Researcher: The target is a bacterial Nudix hydrolase domain-containing protein, with this sequence: MQPNRIRPLAIGVFRHDSRILVFEGCDPVTQQTFYRPPGGGIEFGEYGHQALAREIREEIGAEIDGVCYLGTLENIFTLNGRPGHEIVRVYAASFVAQAFYERPEFDGREDDGSRFRCLWQPLAAFVTGQARLVPEELLALLGQGAGHVA

The starting design is a 66-residue minibinder: EELTADARELLRILEDFEAGRIDGAEARRRLVEWAGGRSETVLVRAFRPRRVRRAYYRVMRALRRQ

Structure prediction before any mutation:
């Protein structure tokens, strides 16, 4: 995390059976659990869709296709007592390998070697507030794009 | 532009909570009931109107404090 800098990120929304793929995080200061789609920072010289593909490959070991830009969100927050500011490019995407859709959970890995758990979370859980989806406006963004492809 | 029936129902739950007509436990119960009979497409489309989005996030913040 880079306090005092605005980070450009790309995240992927993967859908399966009214679920989206997220990882679970917890703010150790507030003890609040939150869920976020996978992805990561856009590096110099990358388009957002390229960054997404790279991050999914690095974190999950997966190839993706069907990448479609959904929109961009501003995410201003505090995590672990530190300020964060992100510009988040959001894409719909699909896994090439069907195996990822057949497991309810699977592990991902970050650059520092730490592991995190990815899970298929029901969209209804976010709509009802039973689970917190971040960035905050992501849920609304999904609603804006729901009829676009037709 | 116009709210769908589904969006109006969602908004009513949110506004009832904000007005104090129902408490947080009742609001959560109604949200679960509202979501439980609806497809993913309907659920996400209910958030298209700005009125719904603004009310939703206000209510979610308030419920987290409870």
């Amino acid at each position: 995390m880079q306090p005092n800098r605005i980070r450009p990120l790309a995240i992927g929304v993967f859908r399966h059976d009214s679920r989206i793929l997220v990882f679970e995080g917890c703010d150790p200061v507030t003890q609040q659990t939150f869920y976020r789609p996978p992805g990561g920072g856009i590096e110099f010289g990358e388009y957002g869709h390229q960054a997404l593909a790279r991050e999914i490959r690095e974190e999950i070991g997966a190839e993706i296709d069907g990448v479609c830009y959904l929109g961009t969100l501003e995410n201003i927050f505090t995590l672990n007592g530190r300020p964060g500011h992100e510009i988040v490019r959001v894409y719909a995407a699909s896994f090439v390998a069907q195996a990822f859709y057949e497991r309810p959970e699977f592990d991902g890995r970050e650059d520092d070697g730490s592991r995190f758990r990815c899970l298929w979370q029901p969209l209804a859980a976010f709509v009802t507030g039973q689970a917190r989806l971040v960035p905050e406006e992501l849920l609304a963004l999904l609603g804006q794009g729901a009829g676009h492809v037709a | 532009e116009e709210l769908t029936a589904d969006a109006r129902e969602l908004l009513r739950i949110l506004e009832d909570f904000e007005a104090g007509r129902i408490d947080g436990a009742e609001a959560r119960r109604r949200l679960v009931e509202w979501a439980g009979g609806r497809s993913e497409t309907v659920l996400v489309r209910a958030f298209r109107p700005r009125r719904v989005r603004r009310a939703y996030y206000r209510v979610m913040r308030a419920l987290r404090r409870q």

Where does it sit?

Modeller: Mainly against the target's helical stretches from Leu123 to Thr128 and from Glu137 to Gly147. Nonpolar target residues such as Val127, Leu139 and Leu142 form the middle of the site, with the charged Arg15, Arg132, Glu136 and Glu137 around it. The binder meets them with its second, third and fourth helices. All structures and binding effects here are computed and would need testing in the laboratory.

Researcher: The first round changes the binder's Phe47 to Tyr. This third-helix residue rests on the target's Val127, Leu139 and Ala140. What happens?

Modeller: The replacement is predicted to be deleterious, so Phe stays. No reliable bound arrangement emerges, leaving no new contacts to describe. Possibly the added hydroxyl is hard to accommodate among nonpolar side chains.

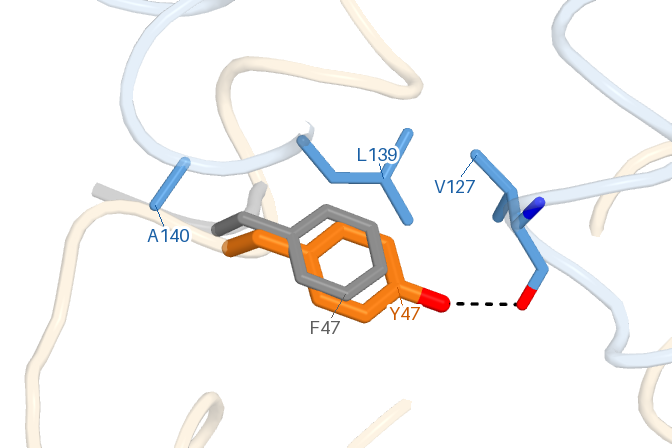
Phe47 to Tyr by the target's Val127, Leu139 and Ala140, with the old side chain gray, the new one orange and target residues blue. Here and below, any dashes link polar atoms that lie close in one sampled model; the text goes by what most predictions agree on, which may be fewer bonds.

Researcher: What about Val44 to Leu, in the same helix? The valine touches the target's Leu142 and Gly143.

Modeller: Predicted affinity rises, and Leu44 enters the working design. It keeps those contacts and also reaches the target's Leu123, so the longer side chain probably fills this hydrophobic patch better.

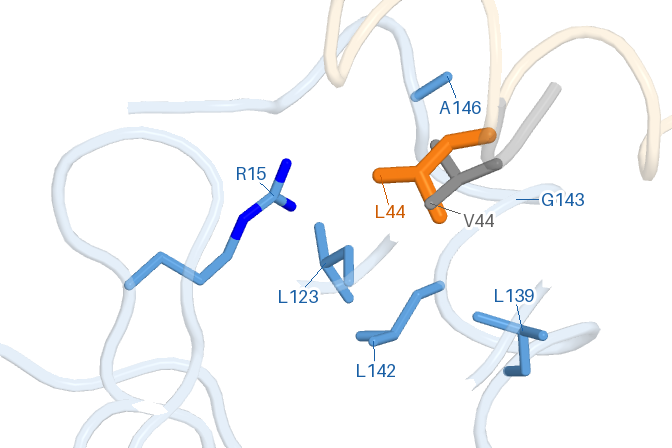
Val44 to Leu, with the target's Leu123, Leu142 and Gly143.

Researcher: In the fourth helix, Arg61 forms a salt bridge with the target's Glu136. How does Arg61 to Met fare?

Modeller: It is computed to be unfavorable, and Arg is kept. Methionine makes no lasting contact with the target. It is long and flexible but uncharged, which suggests the charge is what matters here.

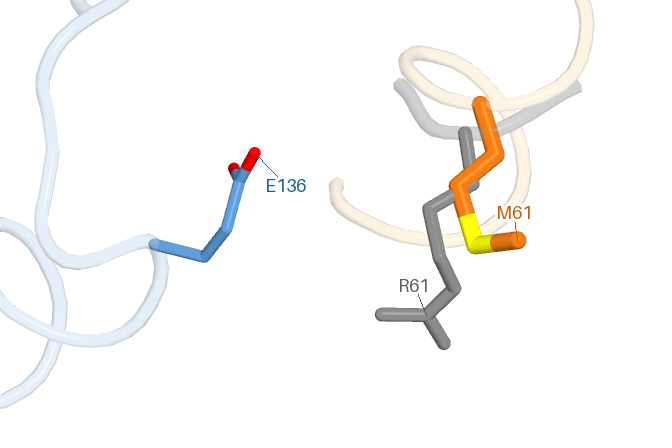
Arg61 to Met, near the target's Glu136.

Researcher: Next is Glu40 to Asp, in the third helix. The glutamate pairs with the target's Arg15, hydrogen-bonds to the backbone of Ser18, and lies against Ser18 and Leu123.

Modeller: This is predicted to be beneficial and is carried forward. Asp40 keeps the salt bridge and the packing, while its hydrogen bond goes to the Ser18 side chain. A shorter acid may place the same charge with less flexibility to lose on binding.

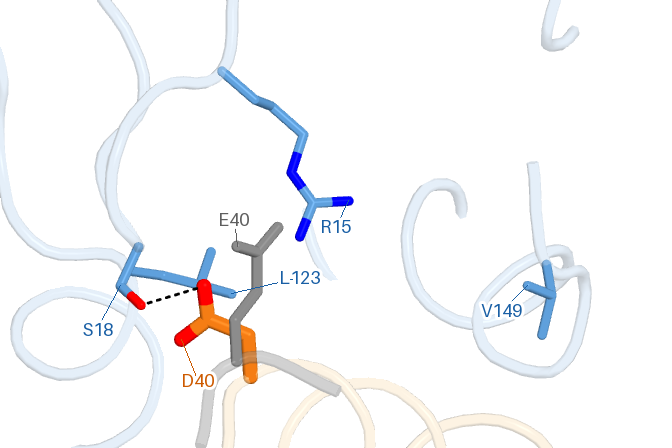
Glu40 to Asp, with the target's Arg15, Ser18 and Leu123.

Researcher: With Asp40 in place, what does Leu44 to Val do? The leucine touches the target's Leu123, Leu142 and Gly143.

Modeller: Predicted affinity falls sharply, so Leu44 remains. Valine touches the same residues this time, but the binder's Tyr57 loses its hydrogen bond to the target's Glu137 backbone. The contacts hardly explain so large a drop, though a shorter side chain may fit more loosely.

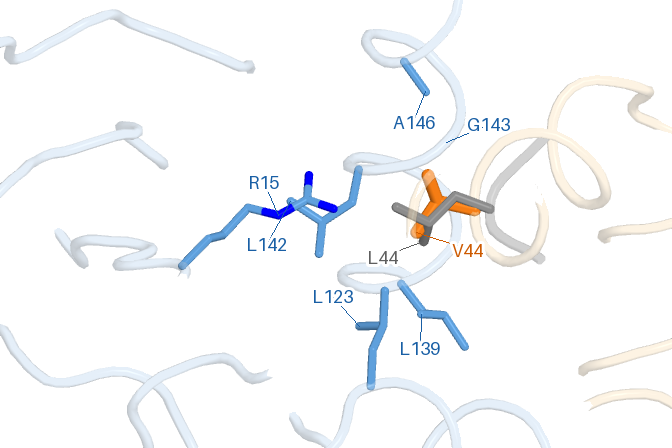
Leu44 to Val, with the target's Leu123, Leu142 and Gly143.

Researcher: Tyr57, in the fourth helix, makes that hydrogen bond and lies against the target's Glu136 and Glu137. What of Tyr57 to Glu?

Modeller: It is predicted to be deleterious and is dropped. The packing and hydrogen bond disappear, and the new carboxylate sits near the target's Glu137, where like charges probably repel.

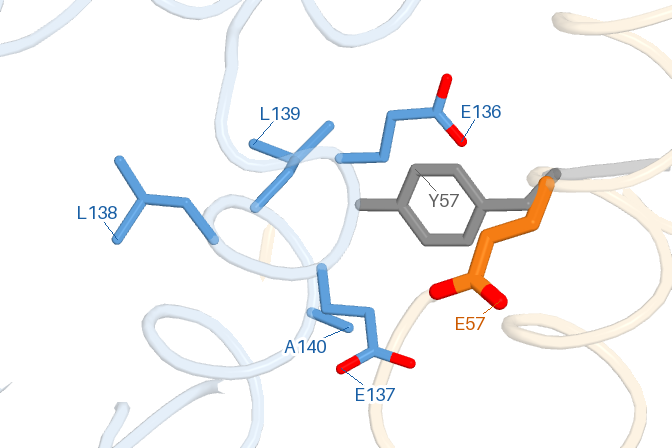
Tyr57 to Glu, beside the target's Glu136 and Glu137.

Researcher: And Tyr57 to Ala, starting from the same tyrosine contacts?

Modeller: That is also computed to be unfavorable, so Tyr57 stays. Alanine has no persistent target contact. Since it brings no charge, repulsion is unlikely to be the whole story for glutamate: the tyrosine's own interactions appear to count.

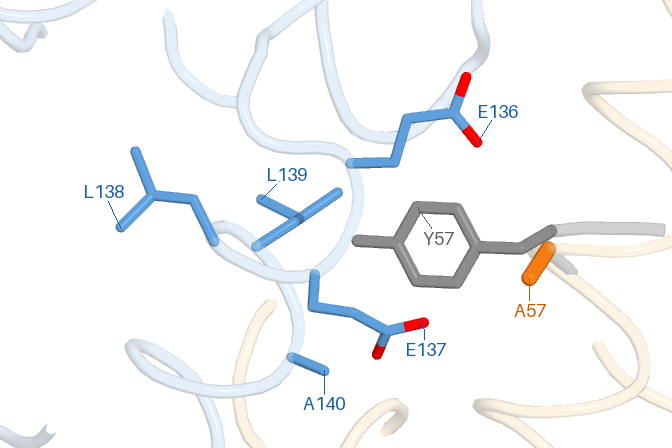
Tyr57 to Ala, beside the target's Glu136 and Glu137.

Researcher: The third helix's Arg45 only grazes the target's Ala146 and Gly147. What comes of Arg45 to Pro?

Modeller: A large fall in predicted affinity, and Arg is retained. Proline does not engage the target, but there was little contact to lose. Lacking a backbone NH, it more likely distorts the helix that carries the binder's Asp40, Leu43 and Leu44.

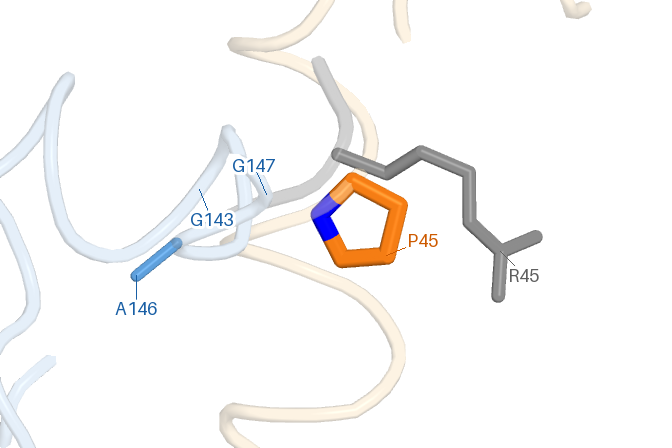
Arg45 to Pro, near the target's Ala146 and Gly147.

Researcher: The next round takes Trp34 to Asp, in the second helix. The tryptophan leans on the target's Val127.

Modeller: The replacement is predicted to be deleterious and is set aside. Aspartate holds no target contact. The binder's Tyr56 also loses its packing and backbone hydrogen bond with Val127, and Asp40 its hydrogen bond to the target's Ser18. Swapping a large ring for a small charge may unsettle the binder's own packing.

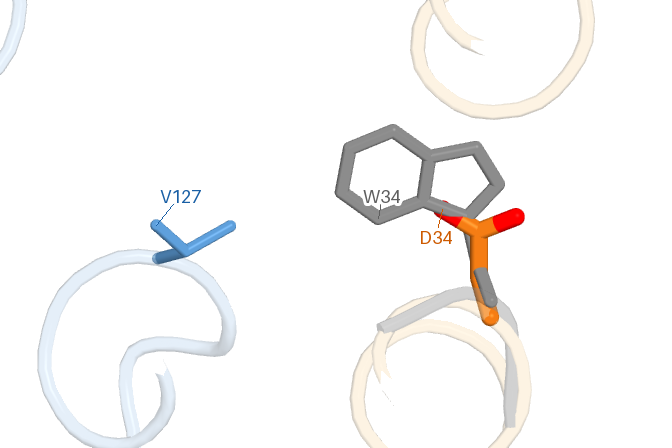
Trp34 to Asp, near the target's Val127.

Researcher: What about Leu10 to Phe? That leucine is in the first helix and has no regular contact with the target.

Modeller: It is computed to be favorable, and the working design takes Phe10. The ring reaches the target's Val127, which the binder's Trp34 stops touching. The binder's Tyr56 loses its hydrogen bond to Val127, and Tyr57 shifts its bond from the target's Glu137 backbone to that of Glu136. Better nonpolar cover of Val127 may outweigh the losses.

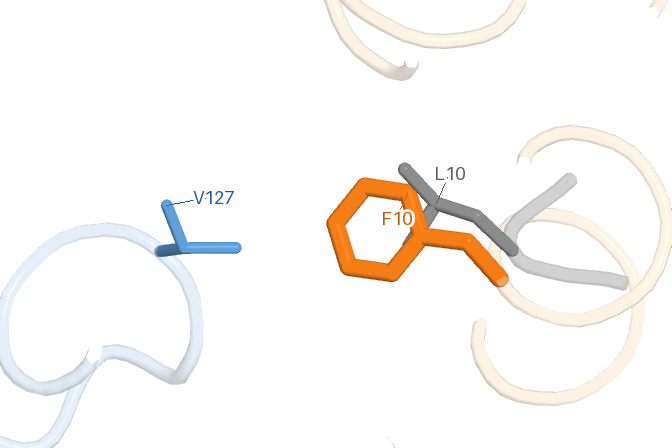
Leu10 to Phe, near the target's Val127.

Researcher: Leu43, in the third helix, sits on the target's Ala124 and Val127. How does Leu43 to Val go?

Modeller: Predicted affinity falls, so Leu43 is kept. Valine still meets Val127 but no longer Ala124. It seems too short to span both, and its branching near the backbone suits helices less well.

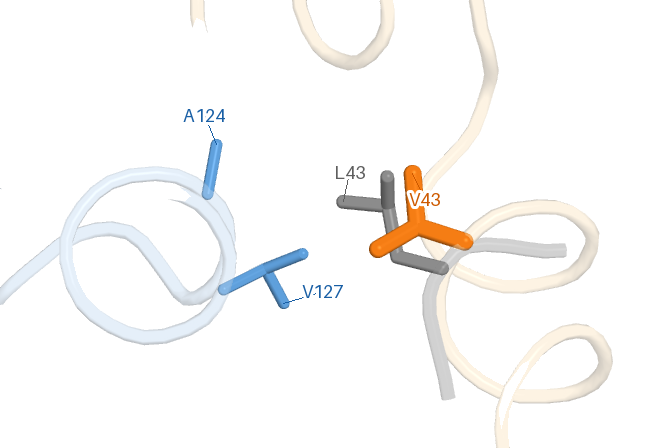
Leu43 to Val, with the target's Ala124 and Val127.

Researcher: Now Leu31 to Ser, in the second helix, where the leucine contacts the target's Thr128.

Modeller: This is computed to be unfavorable and is not adopted. Serine still touches Thr128, but the binder's Phe10 and Tyr56 stop packing against the target's Val127, while Trp34 returns to it. Leucine may help hold these neighbors in position.

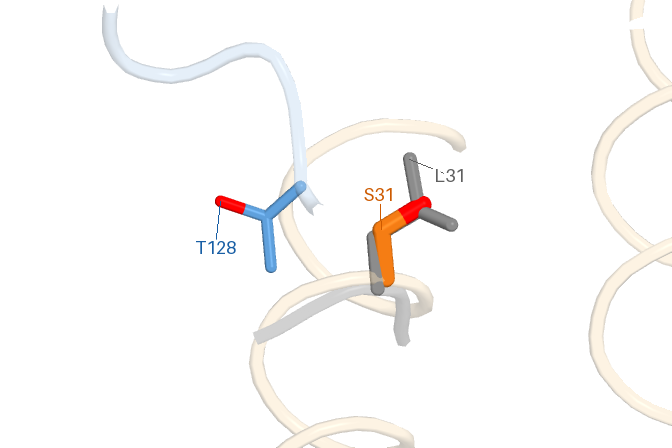
Leu31 to Ser, beside the target's Thr128.

Researcher: Tyr56, in the fourth helix, hydrogen-bonds to the target's Phe126 backbone and rests against Val127. What does Tyr56 to Leu do?

Modeller: It is predicted to be strongly deleterious, and Tyr56 stays. Leucine cannot make that hydrogen bond and instead touches the target's Thr128 and Gly129. The binder's Phe10, Val32 and Arg64 lose their packing on the target's Val127, Gln130 and Arg132, respectively. Trp34 regains Val127 and the binder's Arg50 pairs with the target's Glu137, apparently without compensating. The tyrosine's ring and hydroxyl probably set how the binder sits.

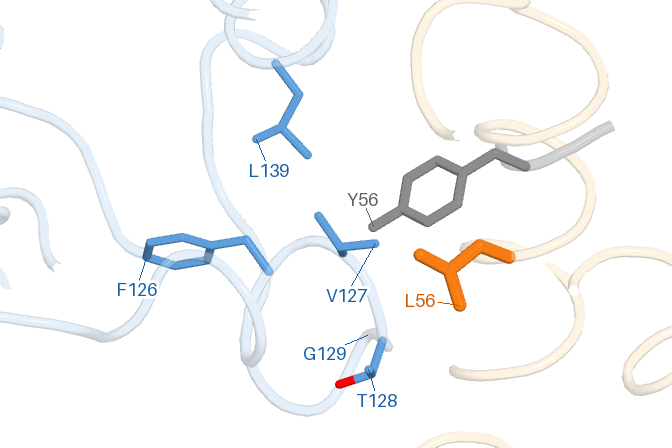
Tyr56 to Leu, with the target's Phe126, Val127, Thr128 and Gly129.

Researcher: What about Phe47 to Leu? At this stage the ring touches the target's Val127 and Leu139.

Modeller: Predicted affinity rises, and Leu47 joins the working design. It contacts only Leu139, while the binder's Leu44 moves from the target's Leu123 onto Leu139 too. Taken with the tyrosine result, this suggests a tight, nonpolar spot where a smaller side chain lets its neighbors settle.

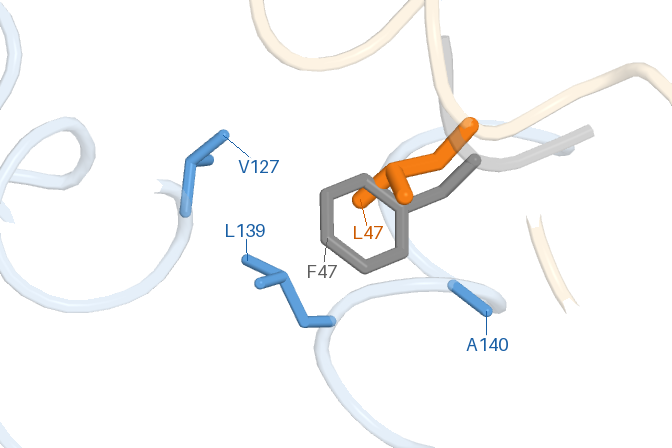
Phe47 to Leu, with the target's Val127, Leu139 and Ala140.

Researcher: Arg28, in the second helix, just brushes the target's Gly129. How does Arg28 to Tyr compare?

Modeller: It is predicted to be neutral, so Arg28 remains. The ring does settle against Gly129, but a contact at the rim, with a residue lacking a side chain, may add little.

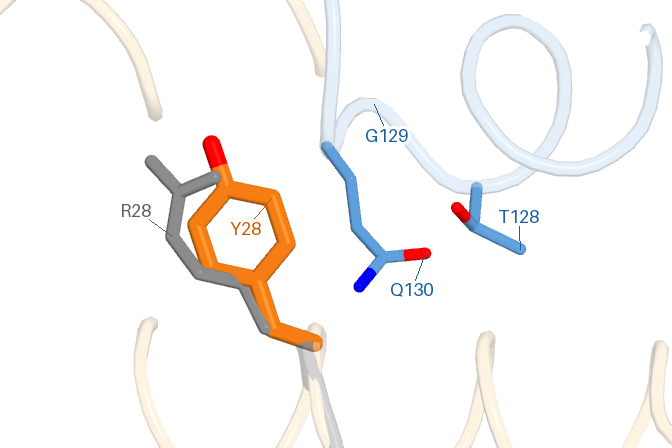
Arg28 to Tyr, near the target's Gly129.

Researcher: And Leu31 to Gln, with the leucine still on the target's Thr128?

Modeller: Predicted affinity falls, and Leu31 is retained. Glutamine keeps the Thr128 contact, but the binder's Phe10 leaves the target's Val127 and Met60 leaves Gly129. Both a small and a longer polar residue dislodge Phe10, so leucine's hydrophobic shape seems to matter.

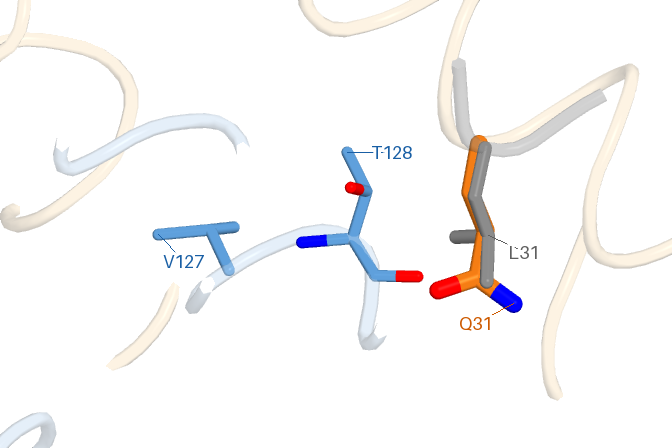
Leu31 to Gln, with the target's Val127 and Thr128.

Researcher: Which design comes out best overall?

Modeller: The one combining Leu10 to Phe, Glu40 to Asp, Val44 to Leu and Phe47 to Leu. Its predicted affinity is far above that of the start, and its interface is modelled with confidence. Its sequence is: EELTADAREFLRILEDFEAGRIDGAEARRRLVEWAGGRSDTVLLRALRPRRVRRAYYRVMRALRRQ

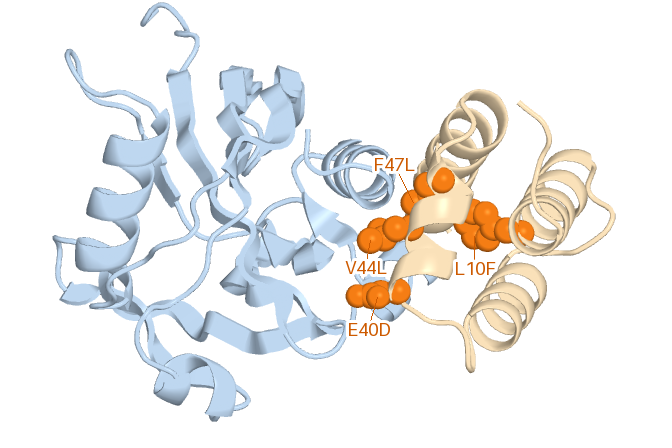
The final complex, with the target pale blue, the binder pale orange and side chains that differ from the start as orange spheres.

Researcher: What does this target want from a binder?

Modeller: The predictions favor a well-fitted hydrophobic center. That means binder Phe10 on the target's Val127, and leucines at binder positions 31, 43, 44 and 47 covering the target's Ala124, Val127, Thr128, Leu139 and Leu142. They favor tyrosines at 56 and 57, which combine packing with hydrogen bonds to the target's backbone, at Phe126 and Val127 for the former and at Glu136 and Ala140 for the latter in the final model. At the edges they favor complementary charges: the binder's Asp40 for the target's Arg15, and the binder's Arg61 for the target's Glu136.

They disfavor valine at 43 or 44, polar residues at 31, tyrosine at 47, an acid at 34 or 57, removal of either interface tyrosine, and proline within the third helix. Fit appears to count for more than size, since a larger side chain is computed to help at 10 and 44, and a smaller one at 40 and 47.